# Side-chain replacements in a nanobody against Pal

The target was the bacterial peptidoglycan-associated lipoprotein Pal.

Target sequence: MGDAFFDLDRSDIRDDAKAAVQKDADWLKRWTSTKVMIEGHCDERGTAEYNLALGERRAQAVRDYLVSLGVAAARVQTVSKGKEQPFCDDKNESCWQQNRRGHFVITAK

Starting nanobody, numbered sequentially along its chain: DVQLVESGGGLVQPGGSLRLSCAASESYISGYAMAWYRQGPGEQRELVAVITSSGSTGYADSVKGRFTISRDNAKNMVYLLMSNLRPEDTAVYYCNRFDEGPWGQGTQVTVSS

This is the structural model for those sequences.
């Protein structure tokens, strides 16, 4: 399952993320008993309350795109992690890009 | 069409409380993160409180512990309970979906002795 990455302060699905989410959707359609949680994540910049809301928008954007590709909505949950669970702690663009993602977690098989 | 109407503002003494209401059109708030913003004279609008579609909340540091955001999706309402108000809380308060416009007229809160 590949993750969907975002630009700073954005929640629209990038072209590279569309390709990743298409592969994720294909996998989910093949393994029809599976369920996923989409975690929305942000980099450290900005306030905690701003990033809580932005994380939710990112997770919802990924969910909506999955549904548009034919994945049943009941199989997809979302949660926002804001900036509270970083993947990378360094203060540079390479690290911040790693933190701006919709992260897929398989919750049922 | 009217999407959101803010109300509940007024003149209050320091230390006082107010409850702001945001009445939304049917289905406008369900599934969306909602926010309260405020704008003082000559200032830019600032984010004050956020509530996610699932009910998680976040607050600007200047209001933590004093303000509470809540929502009632069945009634299409969002609320901001303000306690222990201070003169620096004086502003026009706006409700909307997070990071969206257009803005309504807002509701004026004035904290003065």
């Amino acid at each position: 399952m590949g993750d969907a990455f975002f630009d700073l302060d954005r929640s629209d699905i990038r072209d590279d993320a569309k390709a990743a989410v298409q592969k994720d959707a294909d996998w989910l359609k093949r393994w029809t008993s599976t369920k996923v949680m989409i975690e929305g994540h942000c980099d450290e910049r900005g306030t905690a309350e701003y990033n809580l809301a932005l994380g939710e928008r990112r997770a919802q954007a990924v969910r909506d795109y999955l549904v548009s590709l034919g994945v049943a909505a009941a199989r997809v949950q979302t949660v926002s992690k804001g900036k509270e669970q970083p993947f990378c702690d360094d203060k540079n663009e390479s690290c911040w890009q790693q933190n701006r993602r919709g992260h897929f977690v398989i919750t049922a098989k | 069409d009217v999407q959101l109407v803010e109300s509940g503002g007024g003149l209050v003494q320091p230390g006082g409380s107010l409850r702001l209401s945001c009445a939304a059109s049917e289905s406008y708030i369900s599934g969306y993160a909602m926010a309260w913003y405020r704008q003082g004279p000559g200032e830019q609008r600032e984010l004050v409180a956020v509530i996610t579609s699932s009910g998680s909340t976040g607050y600007a540091d200047s209001v933590k512990g004093r303000f509470t955001i809540s929502r009632d999706n069945a009634k299409n309402m969002v609320y901001l309970l303000m306690s222990n108000l201070r003169p620096e809380d004086t502003a026009v308060y706006y409700c909307n979906r997070f990071d969206e416009g257009p803005w309504g007229q807002g509701t004026q809160v004035t904290v003065s002795s």

All structures and binding effects described here, however plausible, were computed rather than measured.

## Step 1: S53N+S56P+G58D

When introduced into the starting binder, S53N+S56P+G58D greatly impaired predicted binding. In the binder's CDR2 loop, Ser53 had hydrogen-bonded to Pal's Glu56 and Gln60, Ser56 had rested against Pal's Leu52, and Gly58 had grazed Pal's Glu49 and Leu52. The variant could not be placed reliably and was dropped. An aspartate near Glu49 may have been repelled, although any of the three replacements could have been responsible.

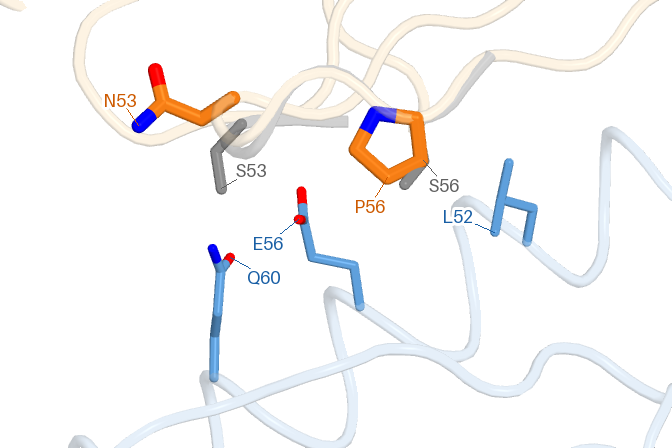
S53N and S56P overlaid on the earlier pose, with old side chains gray, new ones orange, and Pal's Leu52, Glu56 and Gln60 blue. Dashes in these pictures mark polar contacts in a single prediction; the description keeps to bonds found in a majority of the models.

## Step 2: S56D+Y59F

Against the starting design, S56D+Y59F was predicted to make the nanobody a better binder. Binder Asp56 lay against Pal's Leu52 as the serine had, and binder Phe59, lacking the tyrosine hydroxyl, still only brushed Pal's Glu49. These unchanged contacts did not explain the gain. Both replacements were carried forward.

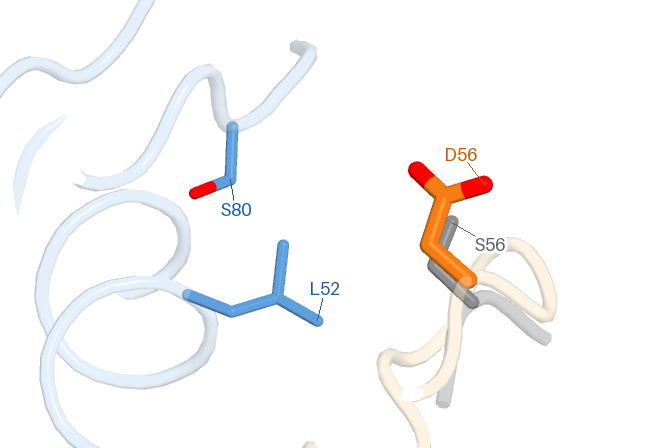
S56D beside Pal's Leu52 and Ser80.

## Step 3: T52S+D56E+T57R

The binder with T52S+D56E+T57R was a much weaker predicted hit than the best design so far. Binder Thr52 had packed against Pal's Leu52 and Glu56, while binder Asp56 and, marginally, Thr57 had met the same leucine. No dependable complex emerged. Removing the threonine methyl at position 52 may have loosened the packing over that leucine.

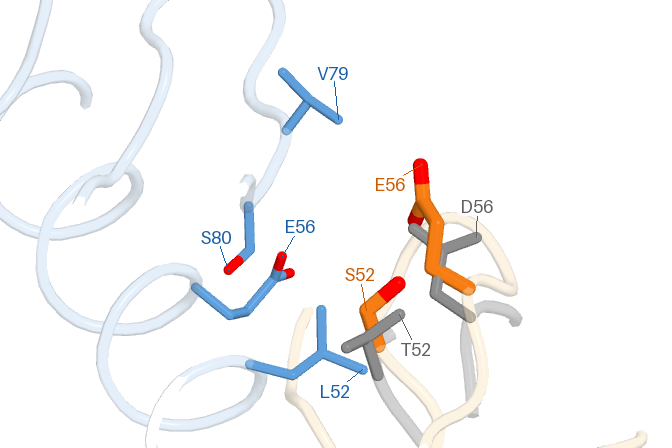
T52S and D56E with Pal's Leu52, Glu56, Val79 and Ser80.

## Step 4: T57R+G58D+F59Y

With T57R+G58D+F59Y, computed binding went down sharply. These consecutive CDR2 positions had only skimmed Pal's Glu49 and Leu52, yet the variant had no trustworthy binding mode. Tyr59 had been tolerated in the starting binder, so suspicion fell on the new arginine and aspartate, each already part of an unfavorable combination.

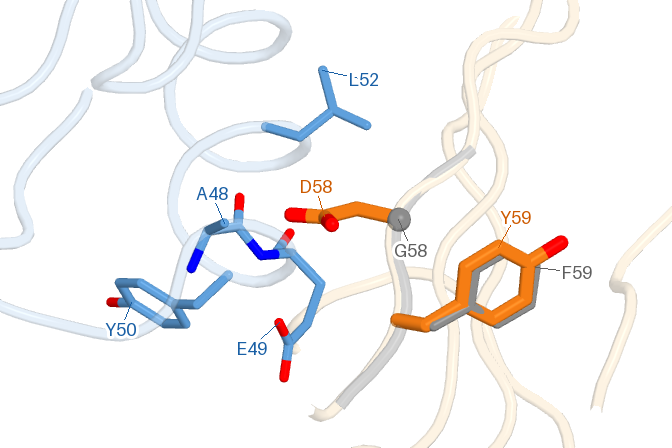
G58D and F59Y superimposed on the earlier pose, with Pal's Ala48, Glu49, Tyr50 and Leu52.

## Step 5: S54Y+D56K+D99M

Next to the best design so far, the S54Y+D56K+D99M variant was predicted to bind better. Binder Ser54 had scarcely reached Pal's Glu56, whereas Tyr54 lay against Pal's Glu56 and Val79 and hydrogen-bonded to the backbone of its Ser80. Binder Lys56 kept the contact with Pal's Leu52. In CDR3, Asp99 had only grazed Pal's Arg57, while Met99 packed against Pal's Tyr50.

The longer reach of tyrosine and methionine plausibly outweighed the loss of a hydrogen bond between binder Ser53 and Pal's Gln60, although the individual contributions were not separated. All three replacements were kept.

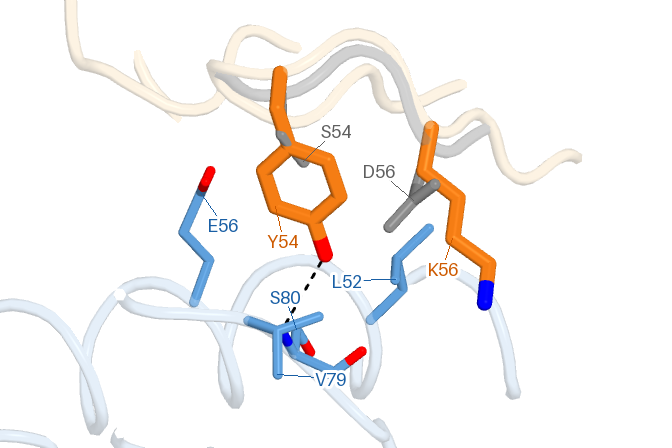
S54Y and D56K among Pal's Leu52, Glu56, Val79 and Ser80.

## Step 6: S53R+G58V

With S53R+G58V in place, modelled binding was far weaker than for the best design so far. Binder Ser53 had held Pal's Glu56 through both backbone and side chain, and binder Gly58 had sat at the edge of Pal's Glu49 and Leu52. Arginine can pair with glutamate, but no credible complex formed, suggesting that one or both sites lacked room for a larger residue.

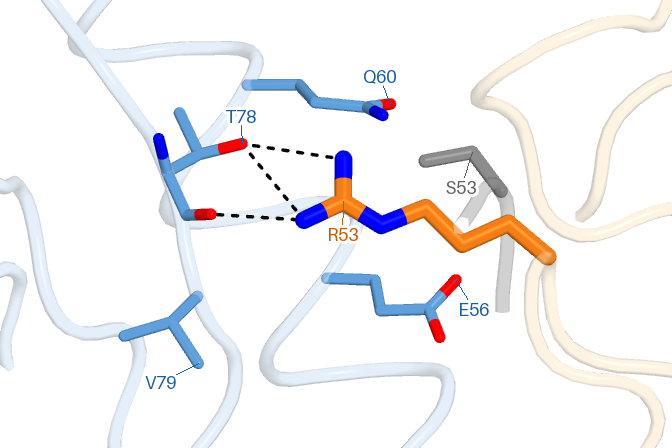
S53R near Pal's Glu56, Gln60, Thr78 and Val79.

## Step 7: V50I+T52R+F98D

Introducing V50I+T52R+F98D severely impaired predicted binding. Phe98 in CDR3 had contacted Pal's Tyr50, Ala53, Leu54 and Arg57, with a backbone hydrogen bond to that arginine. Binder Val50 and Thr52 had together covered Glu49, Leu52, Ala53 and Glu56 on the same Pal helix. The variant's placement was uncertain, perhaps because two charged groups would have had to shed water to occupy largely nonpolar sites.

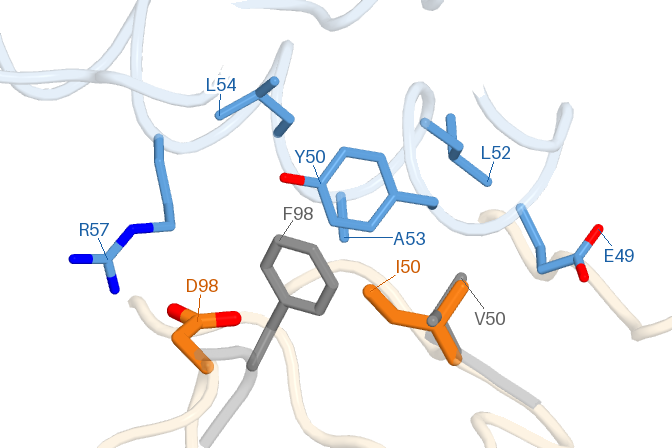
F98D and V50I laid onto the earlier pose, with Pal's Glu49, Tyr50, Leu52, Ala53, Leu54 and Arg57.

## Step 8: S53Y+F98L

Against the best design so far, S53Y+F98L was predicted to leave a far poorer binder. No reliable pose remained. Leucine kept binder position 98 hydrophobic but may have covered Pal's Tyr50, Ala53, Leu54 and Arg57 less fully than the flat ring. Equally, tyrosine at binder position 53 may have carried its hydroxyl too far out to reproduce the serine's bond to Pal's Glu56.

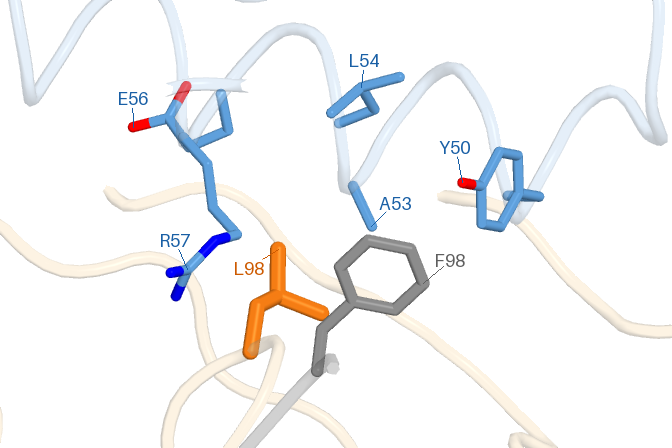
F98L with Pal's Tyr50, Ala53, Leu54, Glu56 and Arg57.

## Step 9: A33L+T52H

The binder carrying A33L+T52H was computed to be a much weaker hit than the best design so far. Ala33 in CDR1 had lightly touched Pal's Ala53 and Glu56, near where binder Thr52 met Pal's Leu52 and Glu56. The new contacts could not be assigned, but enlarging both residues may have crowded the helix.

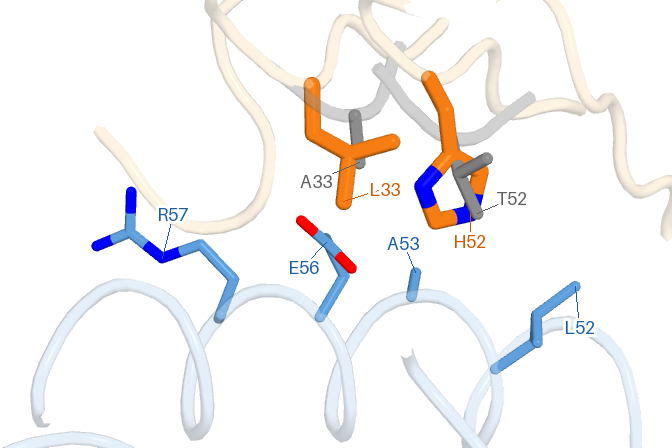
T52H and A33L beside Pal's Leu52, Ala53, Glu56 and Arg57.

## Step 10: K56D+F98W

Predicted binding fell steeply with K56D+F98W, and the complex became ill-defined. Aspartate at binder position 56 had already been accommodated against Pal's Leu52, which made tryptophan the likelier cause. Its larger ring system may not have fitted where binder Phe98 had lain, between Pal's Tyr50 and Arg57.

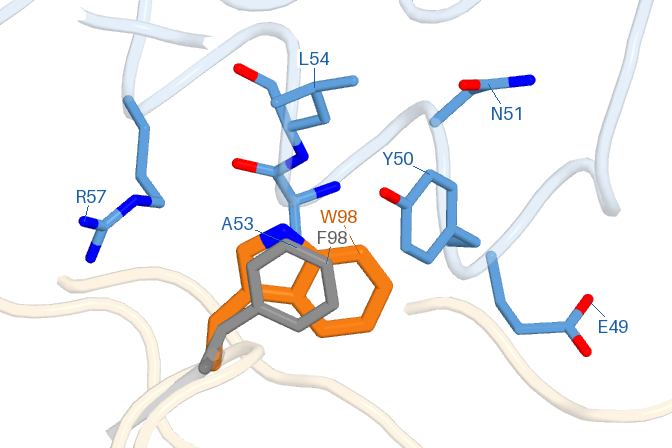
F98W overlaid on the earlier pose, with Pal's Glu49, Tyr50, Asn51, Ala53, Leu54 and Arg57.

## Step 11: S53N+F59W

Compared with the best design so far, the S53N+F59W variant was expected to bind far worse. It found no convincing orientation on Pal. Asparagine can donate hydrogen bonds, but its extra length may have spoiled the geometry that binder Ser53 had offered Pal's Glu56. A bulkier ring at binder position 59, previously just within reach of Pal's Glu49, could also have contributed.

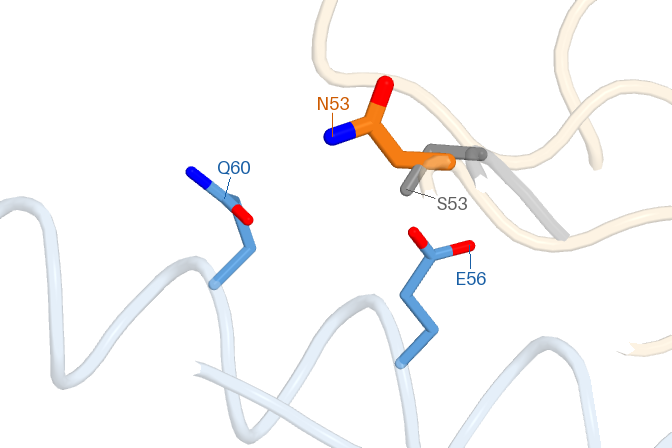
S53N with Pal's Glu56 and Gln60.

## Step 12: V50P+Y54F

With V50P+Y54F in place, computed binding was much weaker than for the best design so far. Phenylalanine lacked the hydroxyl with which binder Tyr54 could bond to the backbone of Pal's Ser80. Proline may have distorted the binder strand from which Val50 had reached Pal's Glu49, Leu52 and Ala53. No dependable structure was obtained, and the two effects could not be told apart.

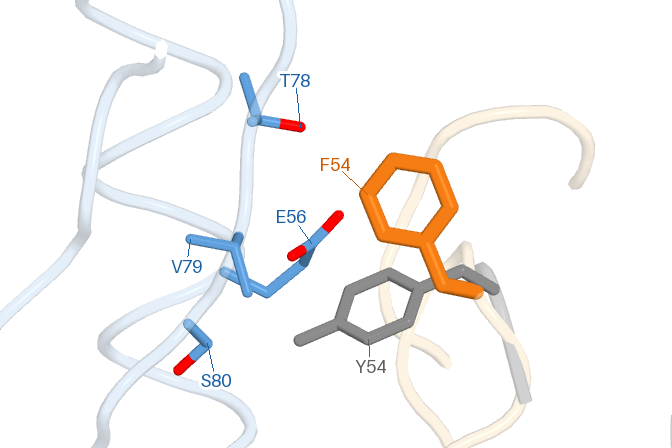
Y54F near Pal's Glu56, Thr78, Val79 and Ser80.

## Step 13: T52L+F59N

When introduced into the binder, T52L+F59N improved predicted binding. The new leucine retained the threonine's contacts with Pal's Leu52 and Glu56 and also reached Pal's Ala53. Binder Asn59 remained peripheral to Pal's Glu49, while binder Ala60 lost its backbone hydrogen bond to that glutamate. Fuller nonpolar coverage of the helix was a plausible reason for the gain, although T52L was not tested alone. Both replacements were carried forward.

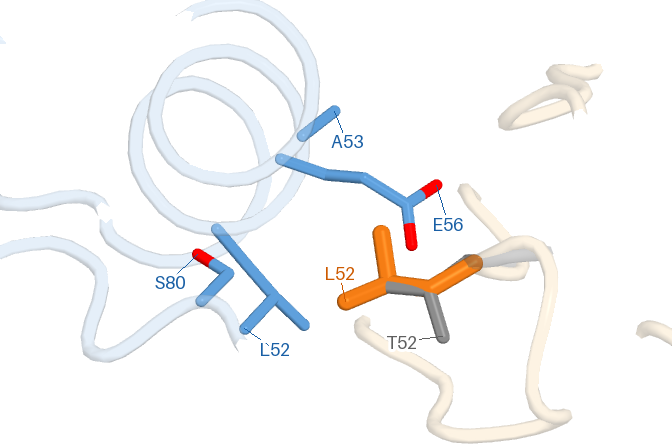
T52L with Pal's Leu52, Ala53, Glu56 and Ser80.

## Step 14: G31L+S53N

Relative to the best design so far, G31L+S53N was predicted to give a much poorer binder. The backbone of Gly31 in CDR1 had hydrogen-bonded to Pal's Gln60, which Leu31 merely brushed. Binder Asn53 lost both of the serine's bonds to Pal's Glu56, and the backbone bond from binder Ala33 to that glutamate also disappeared. Binder Tyr54 gained packing and a hydrogen bond there, apparently too little to make up for the disrupted network.

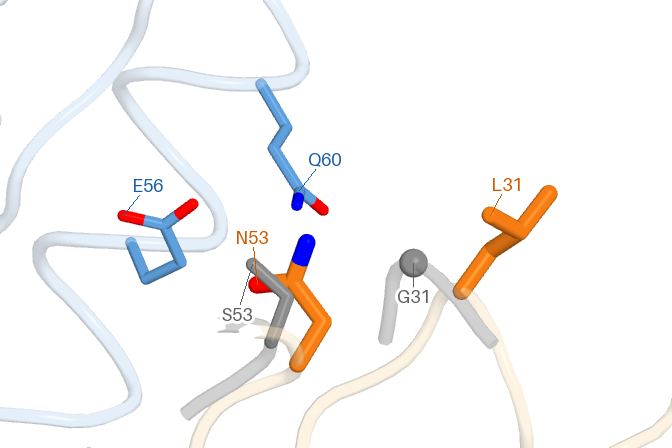
S53N and G31L beside Pal's Glu56 and Gln60.

## Step 15: G58Y+M99F

The binder with G58Y+M99F was a far weaker predicted hit than the best design so far. In that design, binder Gly58 skirted Pal's Glu49 and Leu52, and binder Met99 now leaned on Pal's Arg57. The variant could not be positioned with any certainty. Rigid rings may have been hard to accommodate in place of a glycine and a flexible methionine.

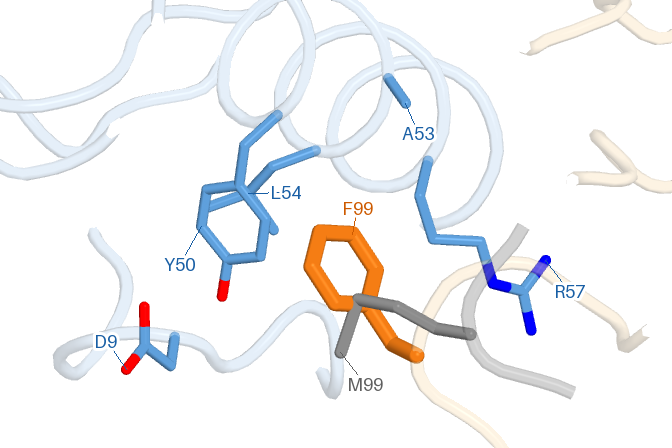
M99F with Pal's Asp9, Tyr50, Ala53, Leu54 and Arg57.

## Step 16: V50L+L52F+T57N

Modelled binding dropped heavily with V50L+L52F+T57N. Binder Val50 had packed against Pal's Glu49 and Ala53, and binder Leu52 against Pal's Leu52, Ala53 and Glu56, while binder Thr57 had made little contact. No reliable arrangement was found. Positions 50 and 52 both stayed hydrophobic, so excess bulk was a reasonable suspect.

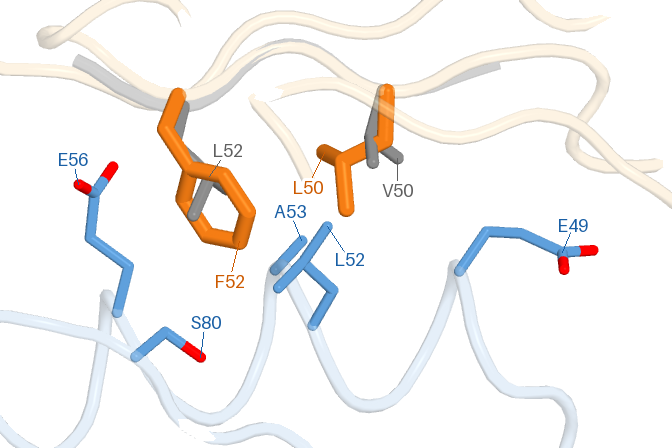
L52F and V50L superimposed on the earlier pose, with Pal's Glu49, Leu52, Ala53, Glu56 and Ser80.

## Step 17: Y32G+S53D

Next to the best design so far, the Y32G+S53D variant was predicted to bind far worse. Binder Asp53 kept the backbone hydrogen bond to Pal's Glu56 but lost the side-chain bond, and probably brought like charges close together. Binder position 32 touched Pal only lightly before and after, although glycine there may have loosened CDR1.

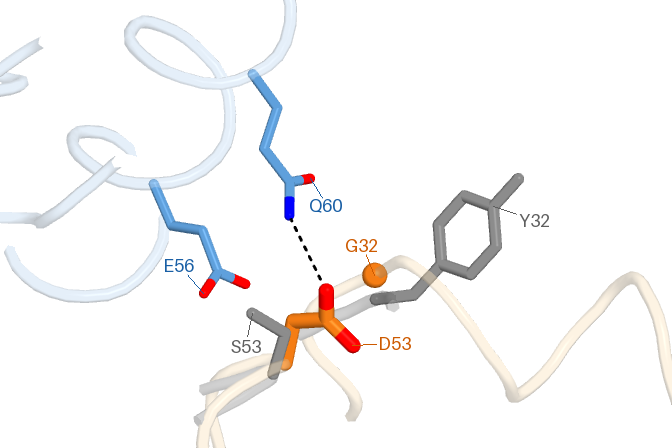
S53D and Y32G with Pal's Glu56 and Gln60.

## The resulting design

The best design overall came from step 13 and differed from the start by T52L+S54Y+S56K+Y59N+D99M. It was predicted to bind far better than the starting nanobody, and its interface was modelled with confidence.

Final sequence: DVQLVESGGGLVQPGGSLRLSCAASESYISGYAMAWYRQGPGEQRELVAVILSYGKTGNADSVKGRFTISRDNAKNMVYLLMSNLRPEDTAVYYCNRFMEGPWGQGTQVTVSS

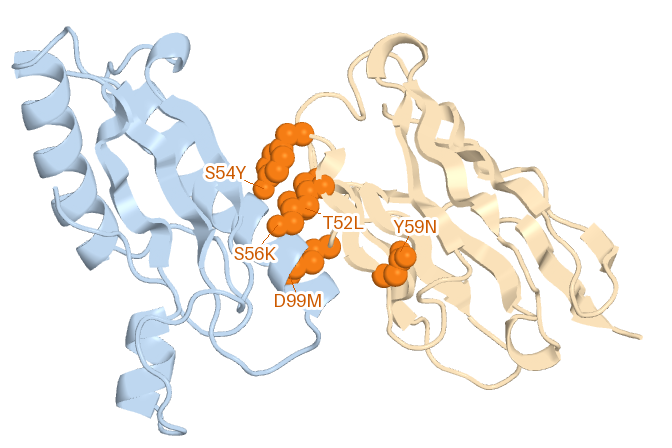
The whole final complex, with Pal pale blue, the binder pale orange, and side chains that differ from the start as orange spheres.

## What the predictions favored against Pal

The predictions favored closely fitted nonpolar side chains along the Pal helix from Glu49 to Gln60: valine at binder position 50, leucine at 52 and phenylalanine at 98, supported by framework Leu47. Around this core they favored a small hydroxyl at binder position 53 for Pal's Glu56, and a tyrosine at 54 long enough to reach Val79 and Ser80 on Pal's neighboring strand. The backbones of binder Gly31, Ala33 and Phe98 bonded to Pal's Gln60, Glu56 and Arg57, respectively. That arginine also lay against the binder's flexible Met99 and formed a salt bridge with its Glu100.

Binder positions 56 and 59 appeared more permissive, with either charge accepted at 56 and either an aromatic ring or an amide at 59. The predictions disfavored every combination that replaced binder Val50, Ser53, Thr57, Gly58 or Phe98, or that put serine, arginine, histidine or phenylalanine at 52. Because replacements always came in groups, these were warnings about combinations more than verdicts on single residues. Taken together, they favored keeping new charge and oversized side chains out of the core and preserving the hydrogen bonds to Pal's Glu56.